# Reading a nanobody interface with an HPt domain

The target, an HPt domain-containing protein from Bacteroidota: MNSGANHNHFAFSHPFNDQYINELYDNDPILIDETFGDVIREYSPMLQDVFVCYRAGDIRALRSAIHRIKPLLGYVGLTSIQSECQQFESNCERDVFPSLHDDFATLSANLTSAKALIEGEKARLEAFLNSR

The starting binder, a nanobody: QVQLQESGGGLVQAGGSLRLSCAASGTLSDYSILGWYRQAPGKEREFVATIFGFGIKRYADSVKGRFTISRDNAKNTVYLQMNSLKPEDTAVYYCAVKQFSGGVGGSVPTYWGQGTQVTVSS

Backbone model:
Amino acid sequence: MNSGANHNHFAFSHPFNDQYINELYDNDPILIDETFGDVIREYSPMLQDVFVCYRAGDIRALRSAIHRIKPLLGYVGLTSIQSECQQFESNCERDVFPSLHDDFATLSANLTSAKALIEGEKARLEAFLNSR
Amino acid sequence: QVQLQESGGGLVQAGGSLRLSCAASGTLSDYSILGWYRQAPGKEREFVATIFGFGIKRYADSVKGRFTISRDNAKNTVYLQMNSLKPEDTAVYYCAVKQFSGGVGGSVPTYWGQGTQVTVSS
């Protein structure tokens, strides 16, 4: 499969925000690859904490856990999921758990899927970097 | 707007150490990415080190093991500890911040300091 086979160019695929990533890292794919690796390592413990806080029913702790994981999504250019985190934080400030369950179900599904997306895109970037 | 002021540069013998500081003024997001870059005479500016809002650190291969970046959020200051300096580390060192809000995307403006000279003699 030759999709993305331009040896001088790598484009981050949907749902990654390619323009945002390249602006953030000044078009430095080696730095991007290293940063994706660091994010992957930090992501699982932070995601676990989100679910722990949710199961405990502690809205304040849940908001804090979402606040902590949100920047990791930005660093890897998953800006739509980052935006969902921001909206959920705002909802935590004014709502109580029964009204938050549907919002959390949607957000937590997206957060859970994100790790595999990040890993897959890092692997694509590494393959590109190795073929240069 | 963010204003950055570097300090701590100077002349040092090979093998020596220097500590650079960069103080930020103005509004700085807790999630902003702070970094050090350098530009040697006749060369393009190159990446040295970055530190992310949660303390994740990144180094150029040429400085790994010799340089350490750190951040003091209470003082809005980033540091670069430079050990085992070599003549090829001679450059103007720039502090930079990408004002990353941790929120919805858009432009990620970069603010630069004026630079501090580091000269490593043989």
């Amino acid at each position: 499969m030759n999709s993305g086979a331009n040896h001088n160019h790598f484009a981050f695929s949907h749902p990654f925000n390619d323009q945002y990533i390249n602006e953030l890292y000044d078009n430095d794919p080696i730095l991007i690859d290293e940063t994706f690796g660091d994010v992957i390592r930090e992501y699982s413990p932070m995601l676990q904490d989100v679910f722990v806080c949710y199961r405990a029913g502690d809205i304040r702790a849940l908001r804090s856990a979402i606040h902590r994981i949100k920047p990791l999504l930005g660093y890897v250019g998953l800006t739509s999921i980052q935006s969902e985190c921001q909206q959920f934080e705002s909802n935590c400030e004014r709502d109580v758990f029964p009204s938050l369950h549907d919002d959390f179900a949607t957000l937590s599904a997206n957060l859970t899927s994100a790790k595999a997306l990040i890993e897959g895109e890092k692997a694509r970037l590494e393959a590109f970097l190795n073929s240069r | 707007q963010v204003q950055l002021q570097e300090s701590g540069g100077g002349l040092v013998q090979a093998g020596g150490s220097l500590r650079l500081s960069c103080a930020a003024s103005g509004t700085l997001s807790d999630y902003s990415i702070l970094g050090w870059y350098r530009q040697a005479p006749g060369k393009e500016r190159e990446f040295v080190a970055t530190i992310f809002g949660f303390g994740i650190k990144r180094y150029a291969d040429s400085v790994k093991g010799r340089f350490t970046i750190s951040r003091d959020n209470a003082k809005n200051t980033v540091y670069l500890q430079m050990n085992s300096l070599k003549p090829e580390d001679t450059a103007v060192y720039y502090c930079a911040v990408k004002q990353f809000s941790g929120g919805v995307g858009g432009s990620v403006p970069t603010y630069w300091g004026q630079g501090t000279q580091v000269t490593v003699s043989s």

The site is mostly helical. Target Y20, L24, Y25, P71 and Y75 offer hydrophobic surface, while E23, D26, E34, D38 and E42 supply negative charge.

All structures and binding outcomes here are computed, not measured. Numbering runs sequentially along each chain, without an antibody scheme. Mutations are always in the binder, and each trial starts from, and is compared with, the best design so far, called the reference.

## The CDR loops around target L24 and Y75

Problem 1. I33 contacts target L24 and Y75, V104 meets target S83, and V108 lies against target Y20 and E23. Could I33Y, V104T and V108A weaken the interaction?

Solution. Yes, predicted binding falls sharply, and the binder cannot be placed reliably. Crowding at 33 or lost packing at 108 might be responsible.

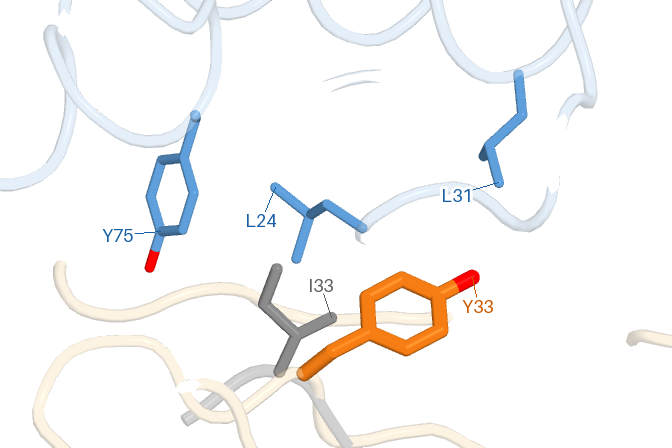
I33Y near target L24, L31 and Y75, with the old side chain gray, the new one orange and target residues blue. The close-ups each come from a single predicted structure, whose polar contacts are dashed; the discussion ignores those that don't recur across predictions.

Problem 2. Y31 contacts target P71 and Y75, F54 meets target R68 and P71, and F100 spans target Y20, L24, P71, G74 and Y75. Should Y31D, F54Y and F100T go into affinity maturation?

Solution. Yes; together they boost predicted binding and become the reference. D31 hydrogen-bonds to target Q82, Y54 to target H67, and the binder's G103 backbone to target S83. These bonds may outweigh the packing that T100 gives up.

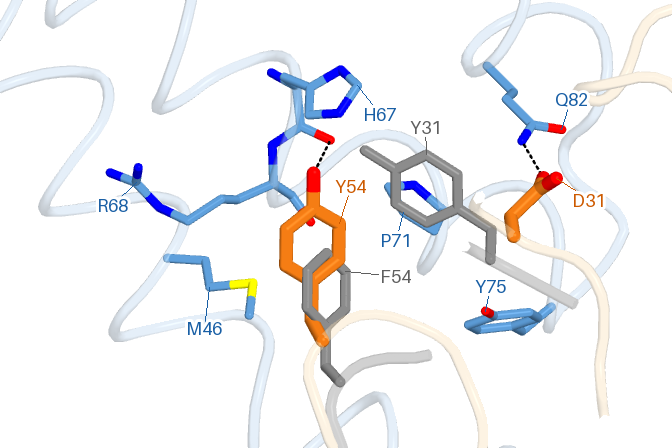
Y31D and F54Y with target H67, R68, P71, Y75 and Q82.

Problem 3. K98 forms a salt bridge with target D26, touches L24 and hydrogen-bonds to the E23 backbone. True or false: K98E strengthens binding.

Solution. False; modelled binding gets much weaker, with no dependable pose. Reversing the charge probably turns attraction to target D26 into repulsion.

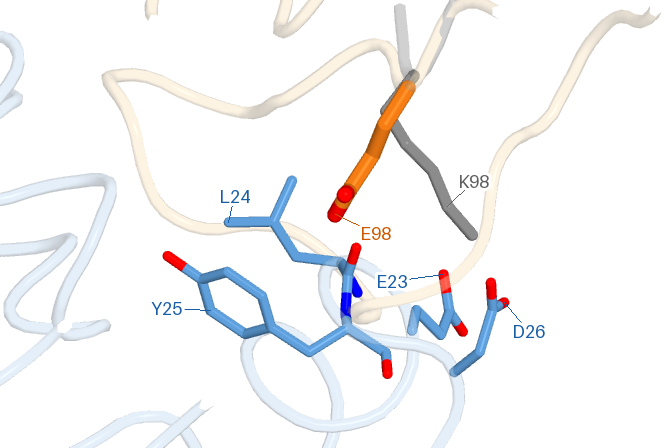
K98E laid onto the earlier design's pose, beside target E23, L24, Y25 and D26.

Problem 4. The G53 backbone hydrogen-bonds to target Y75, G102 grazes target Q82, and S107 grazes target E23. What is the net effect of G53S, G102V and S107T?

Solution. A predicted loss. S53 adds a bond to target Y75, and V102 settles against target Q82 and Q86. However, binder D31 loses target Y75 and binder Y54 loses its bond to target H67, which may cost more.

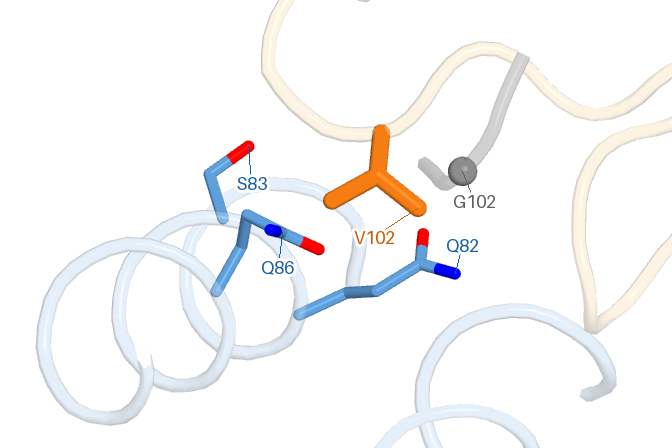
G102V beside target Q82, S83 and Q86.

Problem 5. F52 contacts target Y25, T35 and Y75, G53 bonds to target Y75, and Y54 meets target H67, R68 and P71. Could F52L, G53L and Y54F weaken the interaction?

Solution. Unlikely; they are predicted to strengthen it greatly, giving a new reference. L52 retains target Y75, L53 covers target P71 and Y75 while keeping its backbone bond, and F54 reaches target M46 and L72. Better hydrophobic filling is a plausible cause, though no single mutation can take the credit.

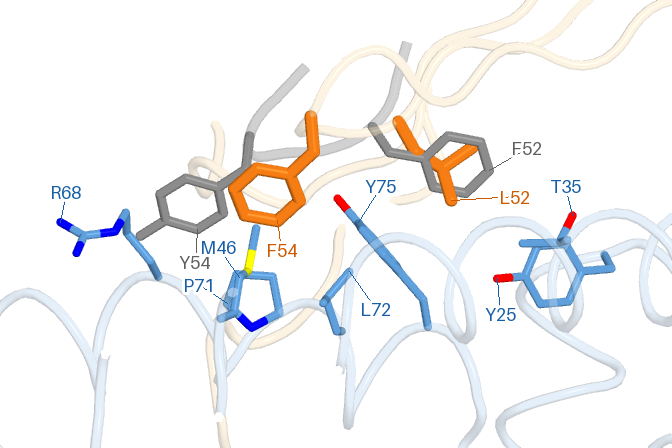
Y54F and F52L with target Y25, T35, M46, L72 and Y75.

## Around target P71 and Q82

Problem 6. D31 rests on target P71 and Y75, with a backbone bond to the latter. Should D31F be carried forward?

Solution. No; it severely undermines predicted binding. F31 contacts target K70 and P71 but loses Y75, suggesting that the ring cannot sit as aspartate does.

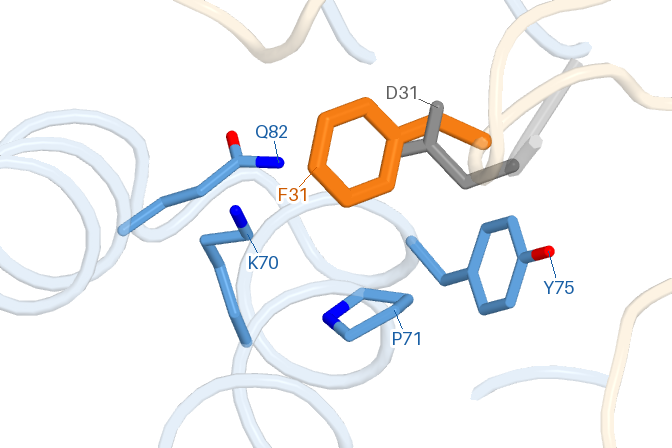
D31F near target K70, P71, Y75 and Q82.

Problem 7. G102 only brushes target K70, Q82 and Q86. True or false: G102P strengthens binding.

Solution. False; computed binding is far weaker. P102 skims target Y20, T79 and Q82. Binder T100 now lies against target Y75, while binder D31 and L53 lose that packing. Proline's rigidity may reshape CDR3 and disturb the other loops.

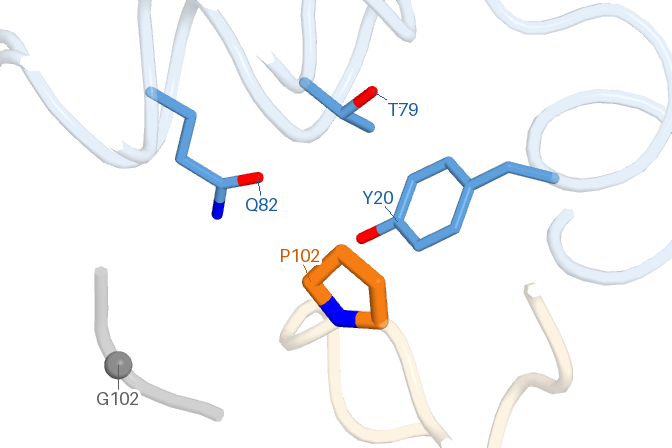
G102P near target Y20, T79 and Q82, with the old binder laid onto the new pose.

Problem 8. L53 covers target P71 and Y75. What is the net effect of L53R?

Solution. A large predicted loss. R53 keeps the backbone bond to target Y75 but not the packing. A charged side chain probably suits this nonpolar patch poorly, even with a new salt bridge from binder D30 to target K70.

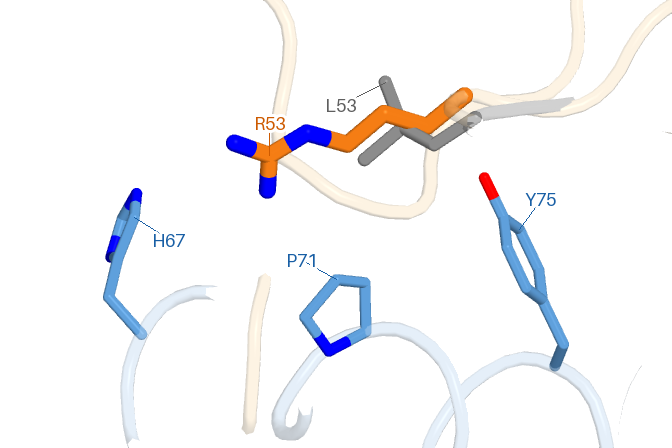
L53R beside target H67, P71 and Y75.

## The hydrophobic patch at target Y25 and Y75

Problem 9. L52 touches target Y75, K98 pairs with target D26, and V108 contacts target Y20, E23 and L24. Could L52D, K98R and V108I weaken the interaction?

Solution. Yes, severely in the prediction, which finds no convincing arrangement. Placing a charge against target Y75 is one suspect, but the two conservative mutations may also contribute.

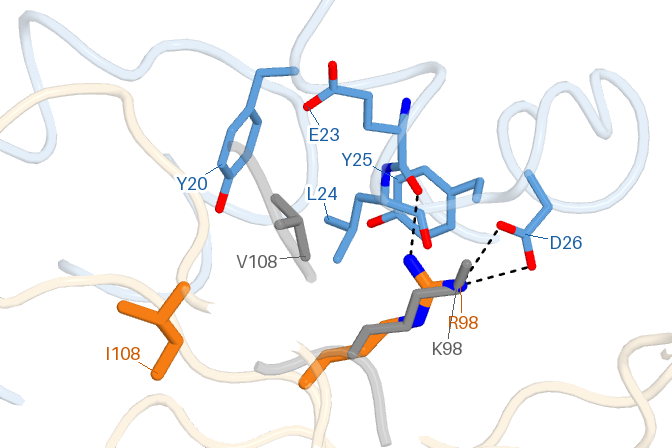
K98R and V108I with target Y20, E23, L24 and D26.

Problem 10. D31, I33 and L52 all contact target Y75, and I33 also reaches target L24 and Y25. Should D31S, I33A and L52Y go into affinity maturation?

Solution. No; expected binding drops steeply, and the pose is too uncertain to read. Shrinking two side chains while enlarging another may spoil the fit around target Y75.

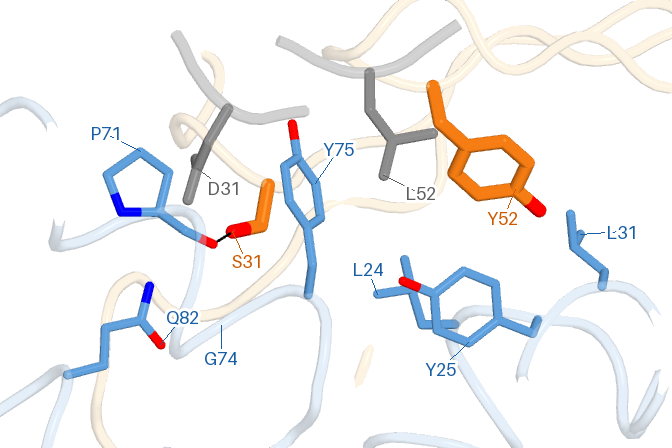
D31S and L52Y near target L24, Y25, P71 and Y75.

Problem 11. L52 touches target Y75, L53 covers target P71 and Y75, and K57 grazes target D38. True or false: L52M, L53F and K57V strengthen binding.

Solution. False; predicted binding is much weaker. M52 gains target Y25 and T35, but F53 keeps only its backbone bond and V57 has no lasting contact. Shape seems to matter here as well as hydrophobicity.

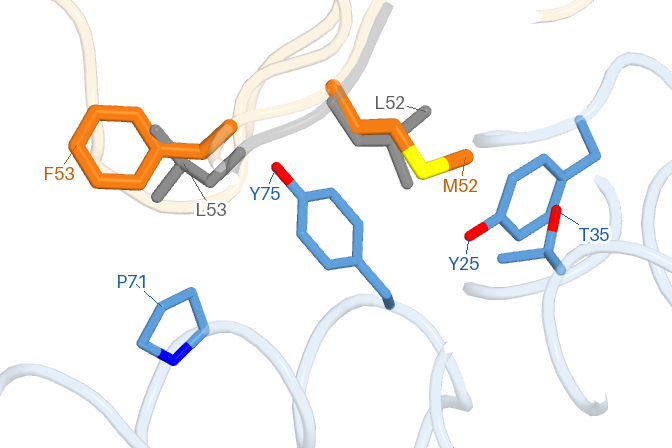
L52M and L53F with target Y25, T35, P71 and Y75.

## The acidic helix and neighbouring surfaces

Problem 12. L53 covers target P71 and Y75, R58 forms salt bridges with target E34 and D38, and S107 brushes target E23. What is the net effect of L53S, R58K and S107T?

Solution. A loss in modelled binding. K58 retains both bridges and S53 adds a hydrogen bond to target Y75. Binder D31 loses its backbone bond to that tyrosine, which may contribute.

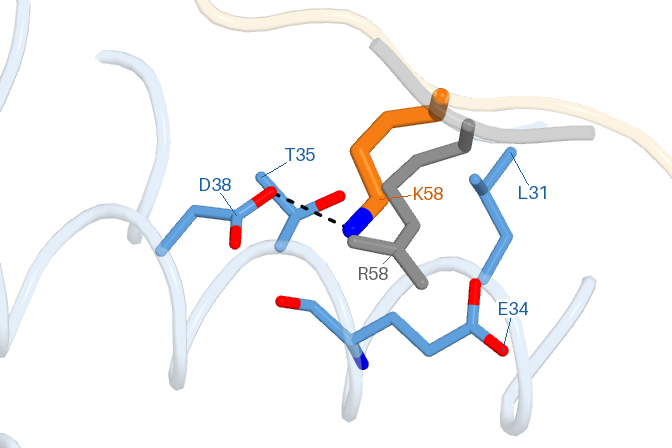
R58K beside target L31, E34, T35 and D38.

Problem 13. D31 rests on target P71 and Y75, T50 skims target L31, and G102 skims target K70, Q82 and Q86. Could D31N, T50S and G102N weaken the interaction?

Solution. Yes, they are predicted to weaken it greatly. N31 bonds to target Q82 instead, while S50 and N102 make no steady contact. Lost packing at 31 is a plausible cause.

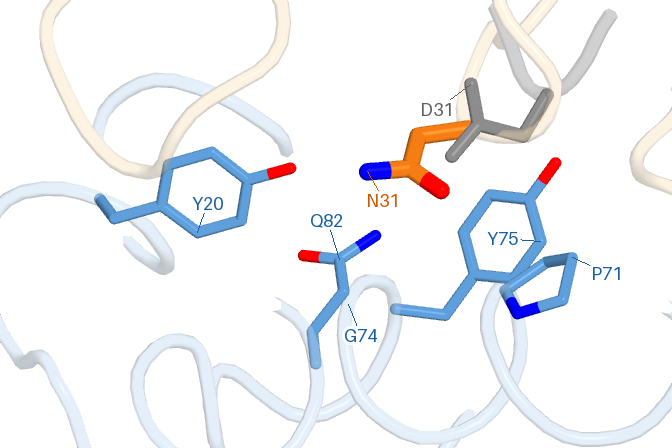
D31N near target Y20, P71, Y75 and Q82.

Problem 14. I56 lies against target D38 and E42, R58 pairs with target E34 and D38, and G103 grazes target K70 and Q82. Should I56H, R58H and G103Q be carried forward?

Solution. No; computed binding suffers badly. The histidines hydrogen-bond to these acids, but the salt bridges vanish, and binder F54 loses target R68 and P71. Mostly neutral histidine is probably a poor substitute for arginine.

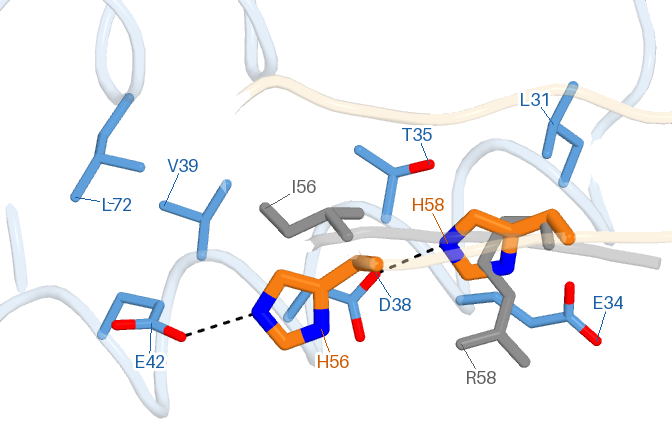
R58H and I56H with target L31, E34, D38 and E42.

Problem 15. F54 contacts target M46, R68, P71 and L72. True or false: F54Y strengthens binding.

Solution. True; predicted binding improves, and this becomes the reference. Y54 gives up target P71 but keeps the other contacts and hydrogen-bonds to the target R68 backbone, presumably through its hydroxyl. This suggests that trial 5 gained despite Y54F.

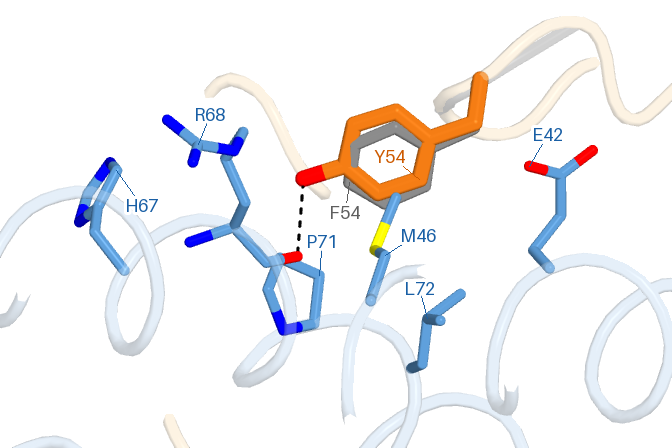
F54Y among target M46, R68, P71 and L72.

Problem 16. L53 covers target P71 and Y75, S101 brushes target Y20, and V108 contacts target Y20, E23 and L24. What is the net effect of L53V, S101L and V108W?

Solution. A large predicted loss. V53 loses target P71, L101 makes only glancing contacts, and W108 retains just target Y20, losing a backbone bond to E23. Valine may be too short at 53 and tryptophan too bulky at 108.

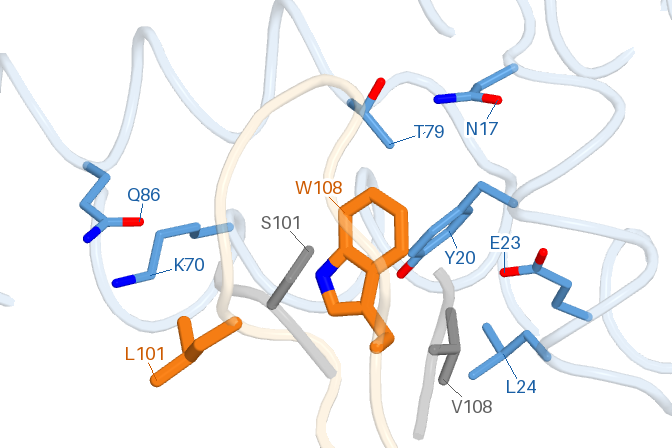
V108W and S101L with target Y20, E23, L24, K70 and Q86.

Problem 17. R58 touches target L31 and pairs with E34 and D38, but sits near the target's positive R41. Could R58W weaken the interaction?

Solution. Yes, modelled binding weakens. W58 still lies against target L31 and E34, but losing the salt bridges likely outweighs any relief from repulsion.

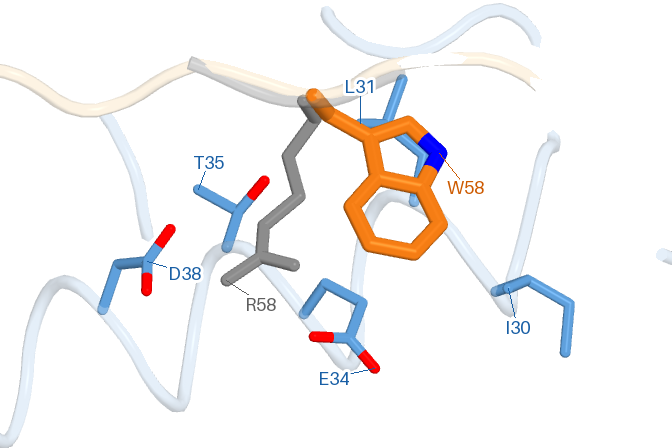
R58W beside target L31, E34, T35 and D38.

## The whole interface

The best design comes from trial 15. It carries Y31D, F52L, G53L, F54Y and F100T, and is predicted to bind far better than the start.

Its sequence: QVQLQESGGGLVQAGGSLRLSCAASGTLSDDSILGWYRQAPGKEREFVATILLYGIKRYADSVKGRFTISRDNAKNTVYLQMNSLKPEDTAVYYCAVKQTSGGVGGSVPTYWGQGTQVTVSS

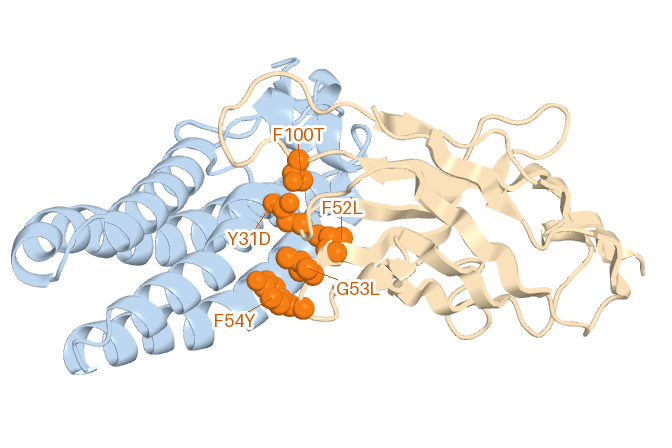
The final complex, with the target pale blue, the binder pale orange and side chains that differ from the start as orange spheres.

The predictions favor a binder that surrounds target Y75 with aspartate at 31, isoleucine at 33 and leucines at 52 and 53. At 54 they prefer tyrosine, which combines ring packing with a hydrogen bond. Binder K98 and R58 supply positive charge for target D26, E34 and D38, while compact binder V108 fits against target Y20, E23 and L24.

They disfavor reversing the charge at 98, removing it at 58, arginine at 53, phenylalanine at 31 and proline at 102. New polar contacts elsewhere seldom appear to repay a disturbed fit around target P71 and Y75.